The starting design is an antibody Fv modelled against a DUF4783 domain-containing protein from Pinibacter, where it lies across the target's β-strands.

Target: MKLSIIGLLLTVFLVVNRDPKPEVAEMDSIVTALKYGDAGMLSRFFDSRIDIELPDKSDNFSRVQAQMILKDFFTNNVVQDFEIKHKGEKSGSQYCIGILMTKSGKYRTTLFMKQKGDKQLLQEISFQFTE

Starting design: VH: QVQLQQSGPEVVKPGASVKMSCKASGYTFTDYAMHWVRQKPGQGLDWIGYIDPEDGDTDYDEKFKGKATLTSDTSTSTAYMELSSLRSEDTAVYYCARQKFFMPFLRILGYWGQGTLVTVSS VL: DIVMTQSPDSLAVSLGERVTMNCKSSQSLFDEETGTDSLAWYQQKPGQSPKLLIYWGDLRNSGVPDRFSGSGSGTDFTLTISSVQAEDVAVYYCQQGLSGVTFGGGTKLEIK

Computed backbone of the complex, before any changes:
């Protein structure tokens, strides 16, 4: 009689208690998402609505719409790197200005976060073609 | 789609006051400052000031202090400007304009209403 | 008190011509907090509201045609229209946003 080993591959799923990341860590995660062109990772920091500006459109979008729009943008502009030019904070809200380097050109990228409770959420992101 | 719809034209006598409105739609009203700009007939653009609808904070160009009063109503997404002690040289088109960027210190006027004509005549 | 001076006051050109117009500020518009020049350009067509064309000296606002470009830094800025179209008939204003808001006097563009 052989014991079924397949059922023994189930380990106890540990509930991992995770401390909230510092507010600075949200900006670092956004910069990483930009470097990889990862709209899914960016969407973790969206508020219920986000203002997005692209060279051909500018509007206020739901979280789901924003993720789809940014995914399409990164599909059409394969990201090679993101370079921070300036970042700062005013009245608890953080901002970053940088250059998104893509195979189809460079984009001046501007993003603004808003403090909501203990979290920084992405309020606005803009990509404008520079070269 | 950001839209700013301003109230209709006003004809008033010298010494009167007028209160005009700017109804915003297509964005979160409290996230962006609302600016006001005057344009006298055949002339350029004069900045009046702004209001931050989140907390009601205002800043005015010096020549409009005591002349213009900026308020807002977040429940109706509407900004207001009241002009007092009107004179004939106050005849102008008055624009509301939403700031382009979230941060109040980045003063770029991204979206404009259609303007409200105020005519001051005896 | 930042003074904004535009030149020329007006110009008339033929369709398809290249046009430049200038904006000069009495002090630097460079914003050290953002690393940007606080300079914008607006177009106001006859009977219409102003429309944002260029911000931070050289960035086109969304939907603005490629024929519009901005250049310059600090105190001296230029708006260029590479090939003027009939619909470009307007007054063009520059604007500083570093200390309050101040508009230039405007440059009127006409087609001959």
């Amino acid at each position: 009689m052989k014991l079924s080993i397949i059922g023994l591959l189930l380990t106890v799923f540990l509930v991992v208690n995770r401390d909230p990341k510092p507010e600075v860590a949200e900006m670092d995660s956004i910069v990483t998402a930009l470097k990889y062109g990862d709209a899914g990772m960016l969407s973790r920091f969206f508020d219920s609505r986000i203002d997005i500006e692209l060279p051909d459109k500018s509007d206020n979008f739901s979280r789901v719409q924003a993720q789809m729009i940014l995914k399409d943008f990164f599909t059409n502009n394969v990201v090679q790197d993101f370079e921070i030019k300036h970042k700062g904070e005013k009245s608890g809200s953080q901002y970053c200005i940088g250059i998104l380097m893509t195979k189809s050109g460079k984009y001046r990228t501007t993003l603004f976060m808003k403090q909501k409770g203990d979290k920084q959420l992405l309020q606005e992101i803009s990509f404008q073609f520079t070269e | 789609q950001v839209q700013l719809q301003q109230s209709g034209p006003e004809v008033v006598k010298p010494g009167a006051s007028v209160k005009m409105s700017c109804k915003a739609s297509g964005y979160t009203f409290t996230d962006y400052a609302m600016h006001w700009v005057r344009q006298k007939p055949g002339q350029g653009l004069d900045w009046i000031g702004y209001i931050d609808p989140e907390d009601g904070d205002t800043d005015y160009d010096e020549k409009f202090k005591g002349k213009a009063t900026l308020t807002s109503d977040t429940s109706t997404s509407t900004a207001y400007m009241e002009l007092s002690s009107l004179r004939s040289e106050d005849t102008a088109v008055y624009y509301c304009a939403r700031q382009k960027f979230f941060m109040p210190f980045l003063r770029i006027l991204g979206y404009w209403g259609q303007g409200t004509l105020v005519t001051v005549s005896s | 008190d930042i003074v904004m001076t535009q030149s020329p006051d007006s110009l008339a050109v033929s369709l398809g011509e290249r046009v430049t117009m200038n904006c000069k500020s009495s002090q630097s518009l460079f914003d050290e907090e953002t690393g940007t020049d606080s300079l914008a350009w607006y177009q106001q067509k006859p009977g219409q509201s102003p429309k944002l064309l260029i911000y931070w000296g050289d960035l086109r606002n969304s939907g603005v045609p490629d024929r519009f470009s901005g250049s310059g830094s600090g105190t001296d800025f230029t708006l260029t229209i590479s090939s003027v179209q009939a619909e470009d008939v307007a007054v063009y204003y520059c604007q500083q946003g570093l200390s309050g808001v101040t508009f230039g006097g405007g440059t009127k563009l006409e087609i001959k």

All structures and binding effects here are computed, not observed. Binder residues carry a VH or VL label and are numbered sequentially along each chain, not by an antibody scheme; unlabelled residues are the target's.

CDR-H3 spreads hydrophobic side chains over Phe112 and Tyr95, while CDR-H1 meets Asp51, Lys114 and Glu124. CDR-L1 sits by His86 and Ile97, and CDR-L2 reaches from Ile97 to Glu53. Each mutant is made from the parent sequence, meaning the best design so far.

## VH Y27D/F105G

VH Tyr27 in CDR-H1 grazes Asn60, and VH Phe105 in CDR-H3 rests against Lys90 and Tyr95. When Y27D/F105G enters the parent sequence, predicted binding is greatly weakened. No reliable pose emerges. Losing either ring, or loosening CDR-H3 with glycine, could be responsible.

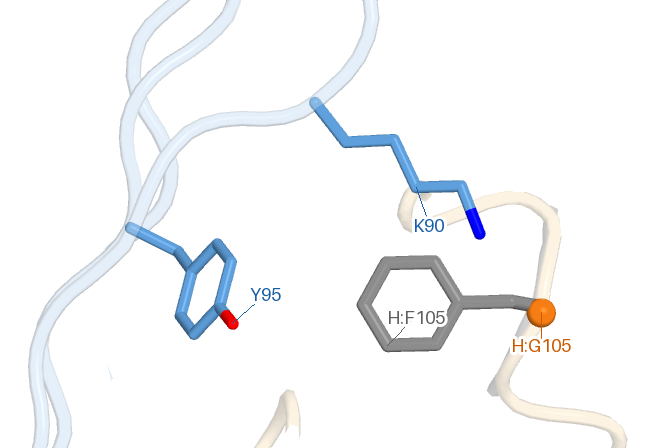
VH F105G overlaid on the parent pose near Lys90 and Tyr95, with the old residue gray, the new orange and the target blue. The close-ups each come from a single predicted structure, whose polar contacts are dashed; only those that persist from model to model count as bonds in the text.

## VL T34S/S62G

VL Thr34 contacts Ile97, while VL Ser62 hydrogen-bonds to Glu53, Gln128 and the backbone of Leu54 and Lys57. With T34S/S62G introduced, modelled binding declines. VL Ser34 only brushes the target, and VL Gly62 keeps just a backbone bond to Glu53. The missing methyl and hydroxyl may both matter.

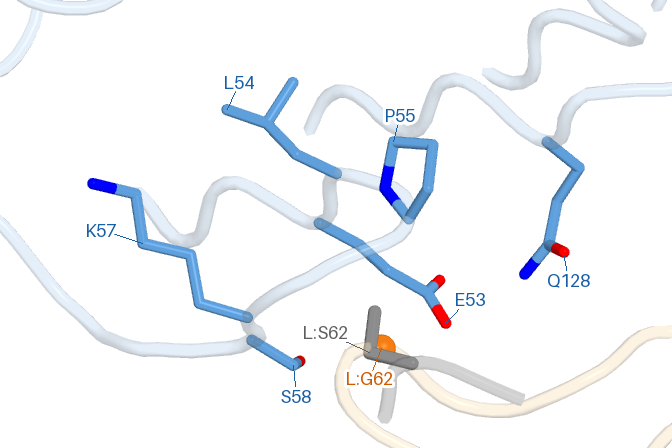
VL S62G beside Glu53, Leu54, Lys57 and Gln128.

## VH F102S/VL T36I

VH Phe102 lies against Phe112, Lys114 and Gln123, its backbone bonded to Glu124; VL Thr36 skims Ile97 and Arg108. Evaluated computationally, F102S/T36I hurts binding badly. The complex cannot be placed with confidence, plausibly because serine cannot cover the ring's patch.

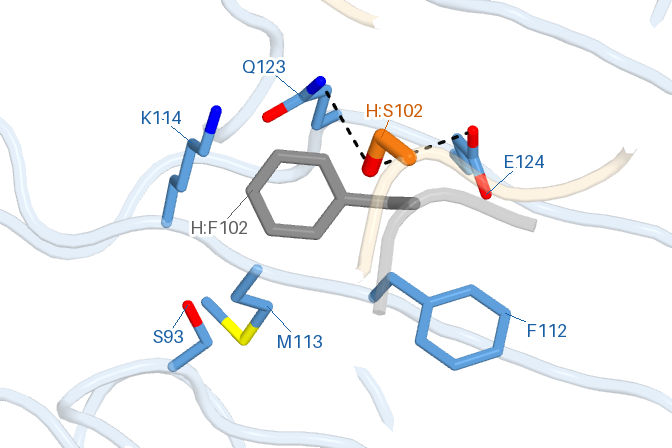
VH F102S near Phe112, Lys114, Gln123 and Glu124.

## VL D58E/N61H

In CDR-L2, VL Asp58 has no stable contact, and VL Asn61 grazes Glu53 and Gln128. Against the parent sequence, D58E/N61H is predicted to make a better binder, and it is kept. VL Glu58 hydrogen-bonds to Thr130, probably thanks to its longer reach, while VL His61 only skims Glu53. Elsewhere, VH Asp52 and VH Glu54 gain salt bridges to Lys90.

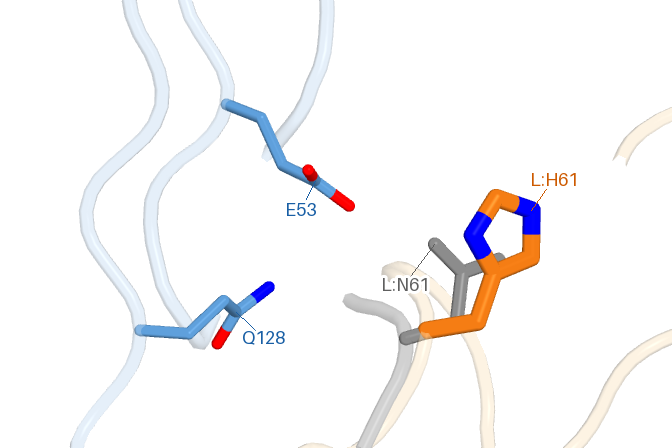
VL N61H beside Glu53 and Gln128.

## VL T34A/G35W

VL Thr34 now touches His86 and Ile97, and both it and VL Gly35 bond to Arg108 through their backbones. The model estimates that T34A/G35W sharply diminishes binding. VL Trp35 reaches His86, but both bonds disappear and VL Ala34 makes little contact. This turn may not accommodate so much bulk.

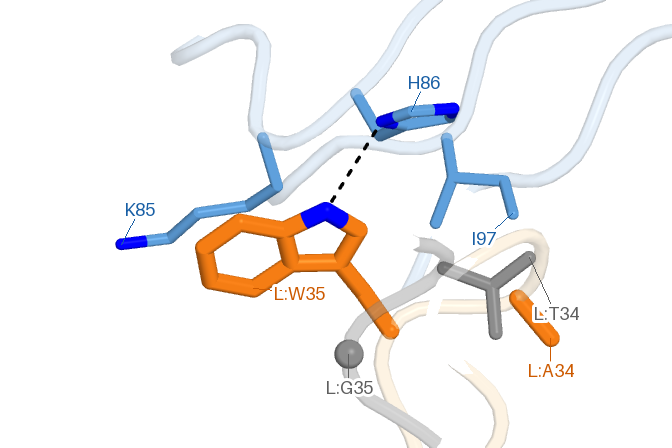
VL T34A/G35W near Lys85, His86 and Ile97, with the parent overlaid on the new pose.

## VH F101G/VL E58F

VH Phe101 leans on Thr110, and VL Glu58 bonds to Thr130. When F101G/E58F is introduced, computed binding is severely weakened. With no trustworthy pose, the cause is uncertain: glycine may leave a gap under CDR-H3, and phenylalanine cannot replace glutamate's hydrogen bond.

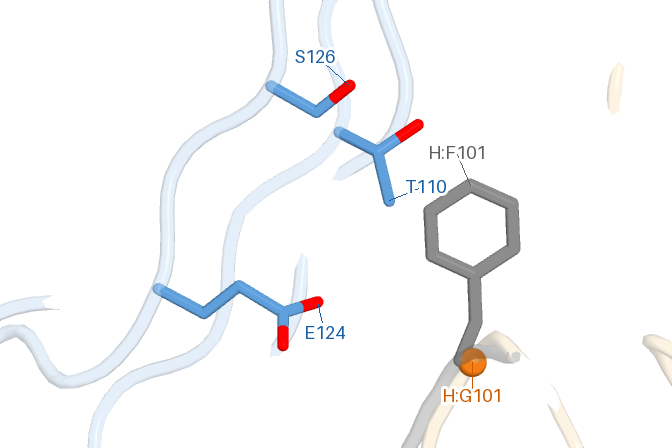
VH F101G overlaid on the parent pose near Thr110, Glu124 and Ser126.

## VH G26R/VL Y55F

VH Gly26 makes no lasting contact, and framework residue VL Tyr55 brushes Glu53, Ser126 and Gln128. With G26R/Y55F, predicted binding improves, and both substitutions carry forward. VL Phe55 settles against Gln128, while VH Arg26 only grazes Asp59 and Asn60. The pose shifts, bringing VH Tyr32 onto Asp51 and breaking the VH salt bridges to Lys90. Dropping the hydroxyl may let the ring sit closer, though neither substitution is tested alone.

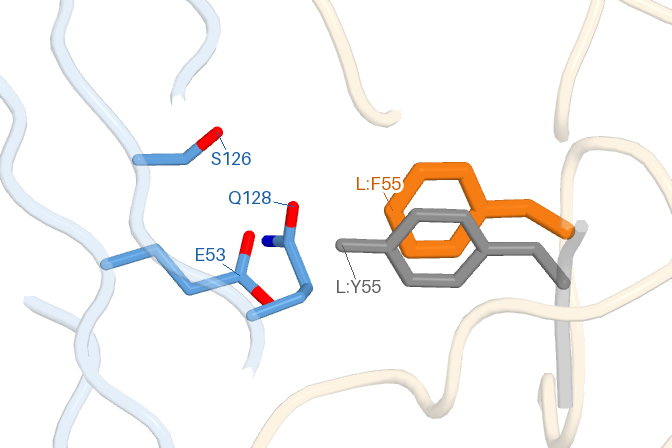
VL Y55F beside Glu53, Ser126 and Gln128.

## VH Y111L/VL F55K

VH Tyr111 in CDR-H3 hydrogen-bonds to Ser58, and VL Phe55 rests on Gln128. Y111L/F55K is predicted to leave a far poorer binder. VL Lys55 still touches Gln128 and pairs with Glu53, but the Ser58 bond goes and VL Trp56 leaves Ile97. The salt bridge apparently cannot repay those losses.

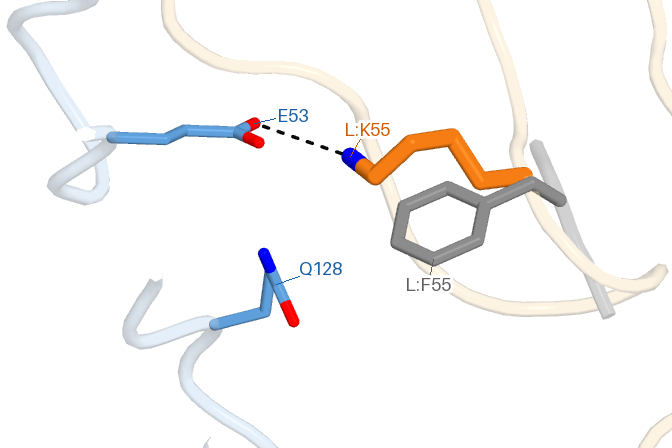
VL F55K beside Glu53 and Gln128.

## VH Y32K/F101I

VH Tyr32 hydrogen-bonds to Asp51 and lies against it and Glu124; VH Phe101 now touches Phe112. The model estimates that Y32K/F101I diminishes binding. VH Lys32 forms salt bridges to both acids, and VH Ile101 still meets Phe112. Aromatic packing may be worth more here than charge pairs, which must compete with water.

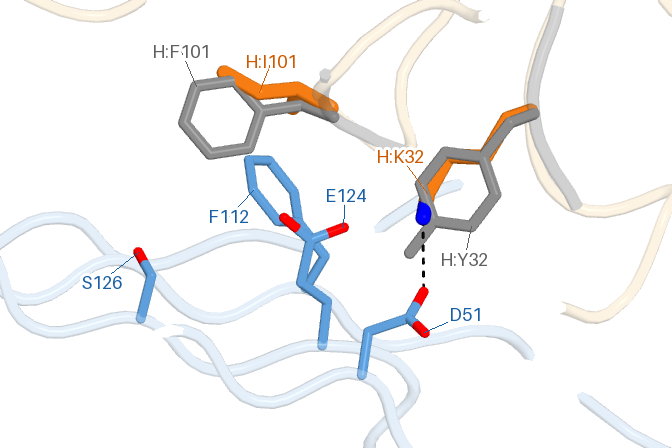
VH Y32K/F101I near Asp51, Phe112 and Glu124.

## VH F105P/VL E33D

VH Phe105 covers Lys90 and Tyr95, while the VL Glu33 backbone bonds to His86 and Tyr95. When F105P/E33D is introduced, modelled binding is weakened. VL Asp33 trades the His86 bond for a Lys90 salt bridge, and VH Pro105 scarcely reaches Lys90. Lost ring packing is a likely cost.

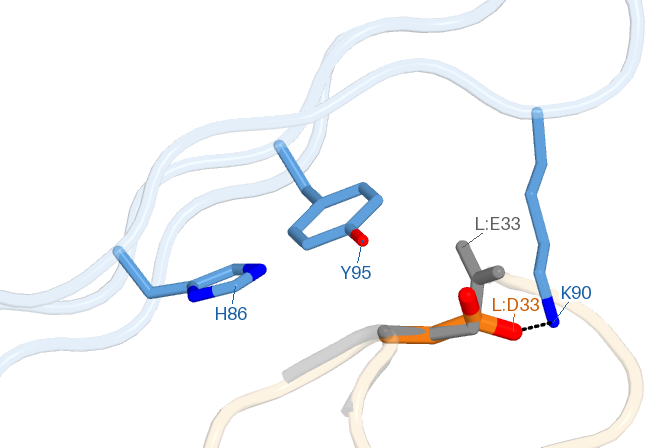
VL E33D beside His86, Lys90 and Tyr95.

## VH F102I/VL F55V

VH Phe102 sits on Phe112, Lys114 and Gln123, and VL Phe55 on Gln128. With F102I/F55V in the parent sequence, predicted binding declines. VH Ile102 keeps the backbone bond to Glu124 and much of the packing but loses Lys114, and VL Val55 hardly reaches Gln128. Smaller branched side chains seem to fill these sites less well.

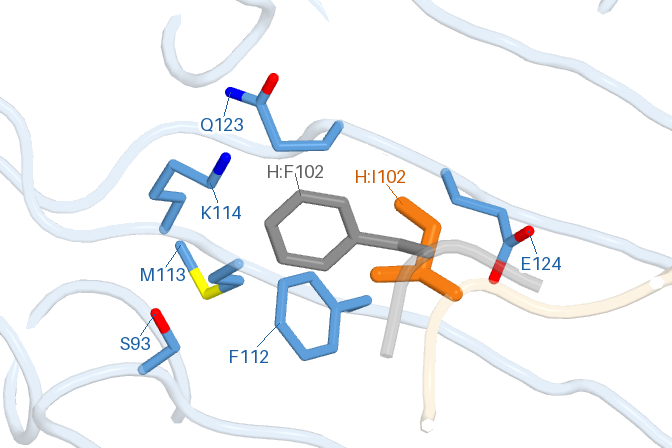
VH F102I near Phe112, Lys114, Gln123 and Glu124.

## VH L106I/VL L59E

VH Leu106 contacts Phe112, and VL Leu59 lies along Arg108 and Gln128. In the computed evaluation, L106I/L59E hurts binding severely. VL Glu59 pairs with Arg108 but leaves Gln128, and VH Ile106 loses Phe112. Leucine's shape may matter at either site.

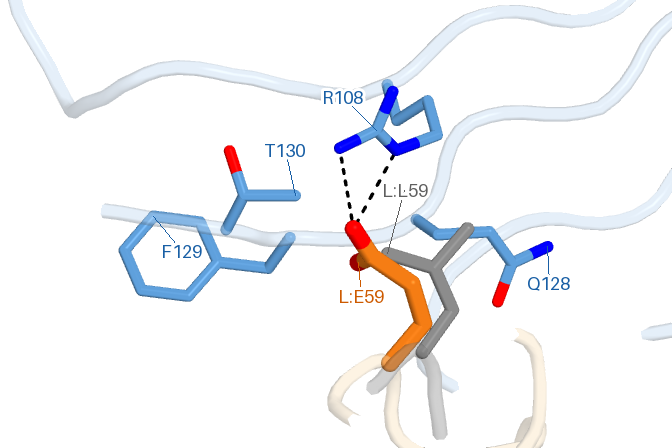
VL L59E near Arg108, Gln128 and Thr130.

## VH R26L/VL G35S

VH Arg26 brushes Asp59 and Asn60, and VL Gly35 brushes His86. R26L/G35S is predicted to give a poorer binder. VH Leu26 finds no stable partner, and VL Ser35 merely skims Arg108. These faint contacts explain little, but a pose shift that separates VH Tyr32 from Asp51 may contribute.

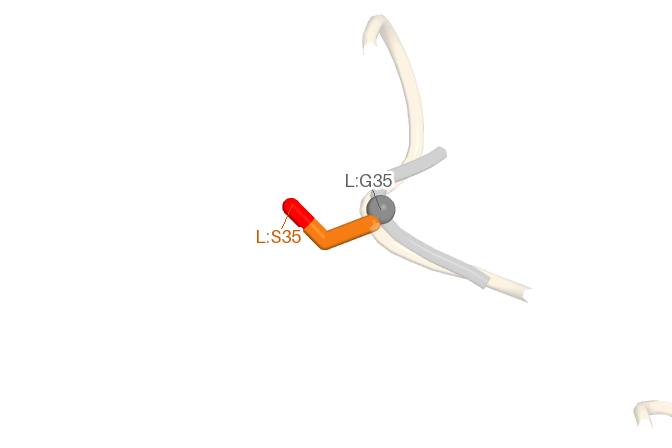
VL G35S, with the parent overlaid on the new pose and no target residue close enough to draw.

## VL G35A/S62D

VL Gly35 grazes His86, while VL Ser62 bonds to Glu53 and the backbone of Leu54, Pro55 and Lys57. The model estimates that G35A/S62D greatly diminishes binding. In a shifted pose, VL Ala35 reaches Lys85 and Arg108, but VL Asp62 only rests on Ser58. Aspartate lacks serine's hydroxyl donor and is probably repelled by Glu53.

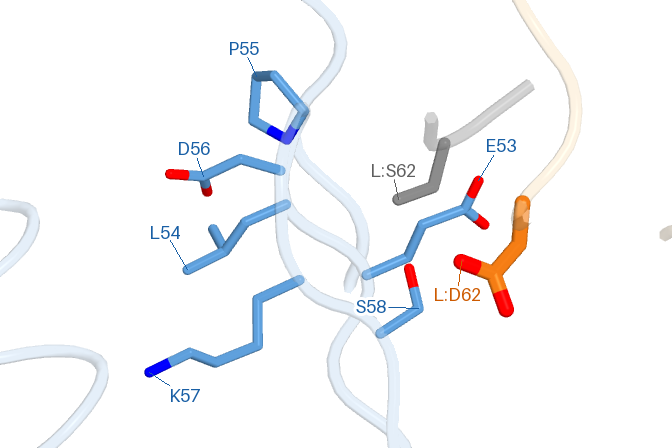
VL S62D beside the stretch from Glu53 to Ser58.

## VH Q99N/F101Y

In CDR-H3, VH Gln99 has no consistent contact, and VH Phe101 touches Phe112. When Q99N/F101Y is introduced, predicted binding is improved, and this becomes the parent sequence. VH Tyr101 lies against Thr110 and Phe112 and hydrogen-bonds to Ser126. The added hydroxyl is a plausible reason, although VH Asn99, still without a target partner, could help shape the loop.

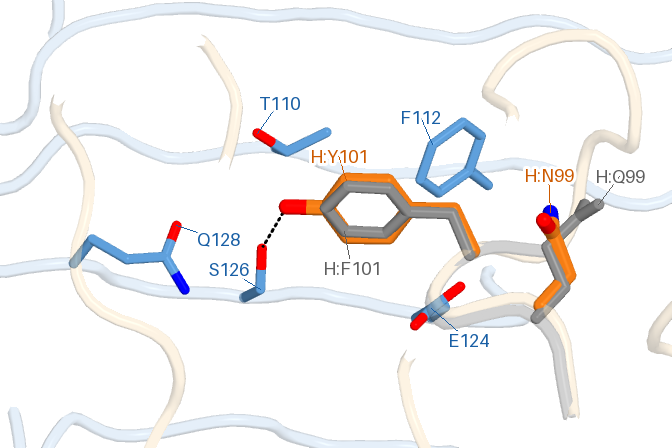
VH Q99N/F101Y near Thr110, Phe112 and Ser126.

## VL H61K/S62L

VL His61 now hydrogen-bonds to Glu53, and VL Ser62 holds Glu53 and the backbone of Leu54 and Lys57. With H61K/S62L, computed binding declines steeply. VL Lys61 loses contact, and VL Leu62 lies against Asp56, Lys57 and Ser58. Nonpolar packing appears to be a poor replacement for these hydrogen bonds.

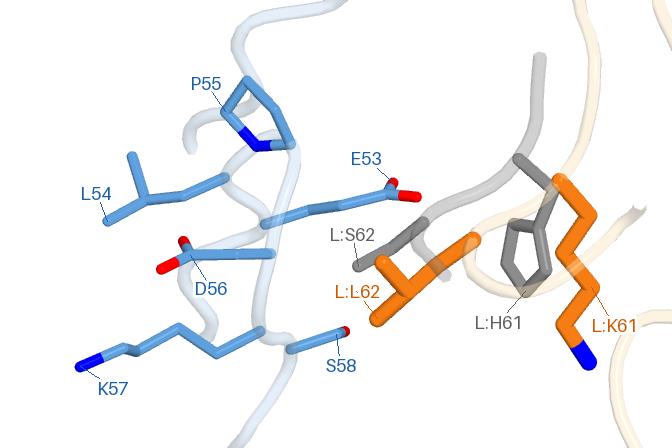
VL H61K/S62L beside the stretch from Glu53 to Ser58.

## VL E33D/R60Y

VL Glu33 now pairs with Lys90 and makes a backbone bond to Tyr95; VL Arg60 skims Gln128 and Phe129. Evaluated in the model, E33D/R60Y neither helps nor hurts binding appreciably, so the parent sequence stays. VL Asp33 keeps both interactions and VL Tyr60 remains peripheral, which may explain the tolerance, although VL Glu58 loses a salt bridge to Arg108.

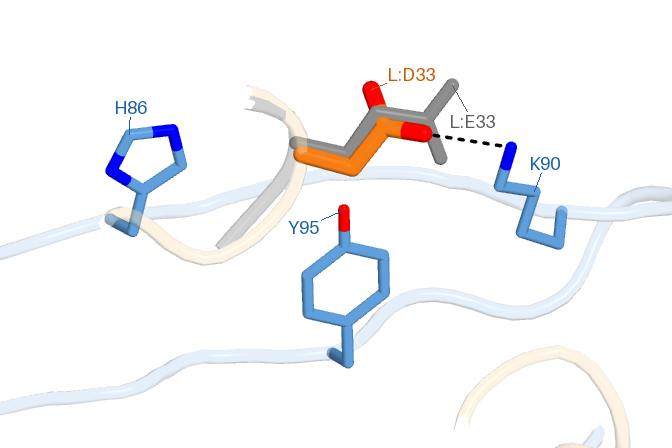
VL E33D beside His86, Lys90 and Tyr95.

## What this target wants

The best design combines VH G26R/Q99N/F101Y with VL Y55F/D58E/N61H. It has a confidently modelled interface and is predicted to bind far better than the start.

Final design: VH: QVQLQQSGPEVVKPGASVKMSCKASRYTFTDYAMHWVRQKPGQGLDWIGYIDPEDGDTDYDEKFKGKATLTSDTSTSTAYMELSSLRSEDTAVYYCARNKYFMPFLRILGYWGQGTLVTVSS VL: DIVMTQSPDSLAVSLGERVTMNCKSSQSLFDEETGTDSLAWYQQKPGQSPKLLIFWGELRHSGVPDRFSGSGSGTDFTLTISSVQAEDVAVYYCQQGLSGVTFGGGTKLEIK

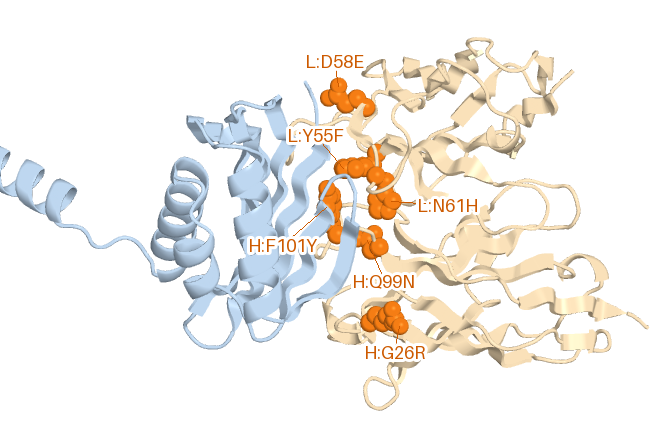
The final complex, with the target pale blue, the binder pale orange and side chains changed from the start as orange spheres.

Because substitutions come in pairs, preferences at single positions are inferences. The predictions favor a large hydrophobic CDR-H3 surface over Phe112, Tyr95 and Lys90, built from VH Phe102, VH Met103, VH Phe105 and VH Leu106, with VH Tyr101 adding a bond to Ser126. They also favor a small hydroxyl side chain, VL Ser62, against the backbone just beyond Glu53.

Around these anchors, the preferred residues are VH Tyr32 at Asp51, VH Tyr111 at Ser58, VL Thr34 at Ile97, and VL Phe55 and VL Leu59 at Gln128. VL Glu58 and VL His61 supply polar partners for Arg108 and Glu53.

The predictions argue against shrinking the interface rings, replacing VL Ser62 or enlarging VL Gly35. They also discourage giving up packing for charge: every mutant that turns a ring or leucine into a salt-bridging residue is predicted to bind worse.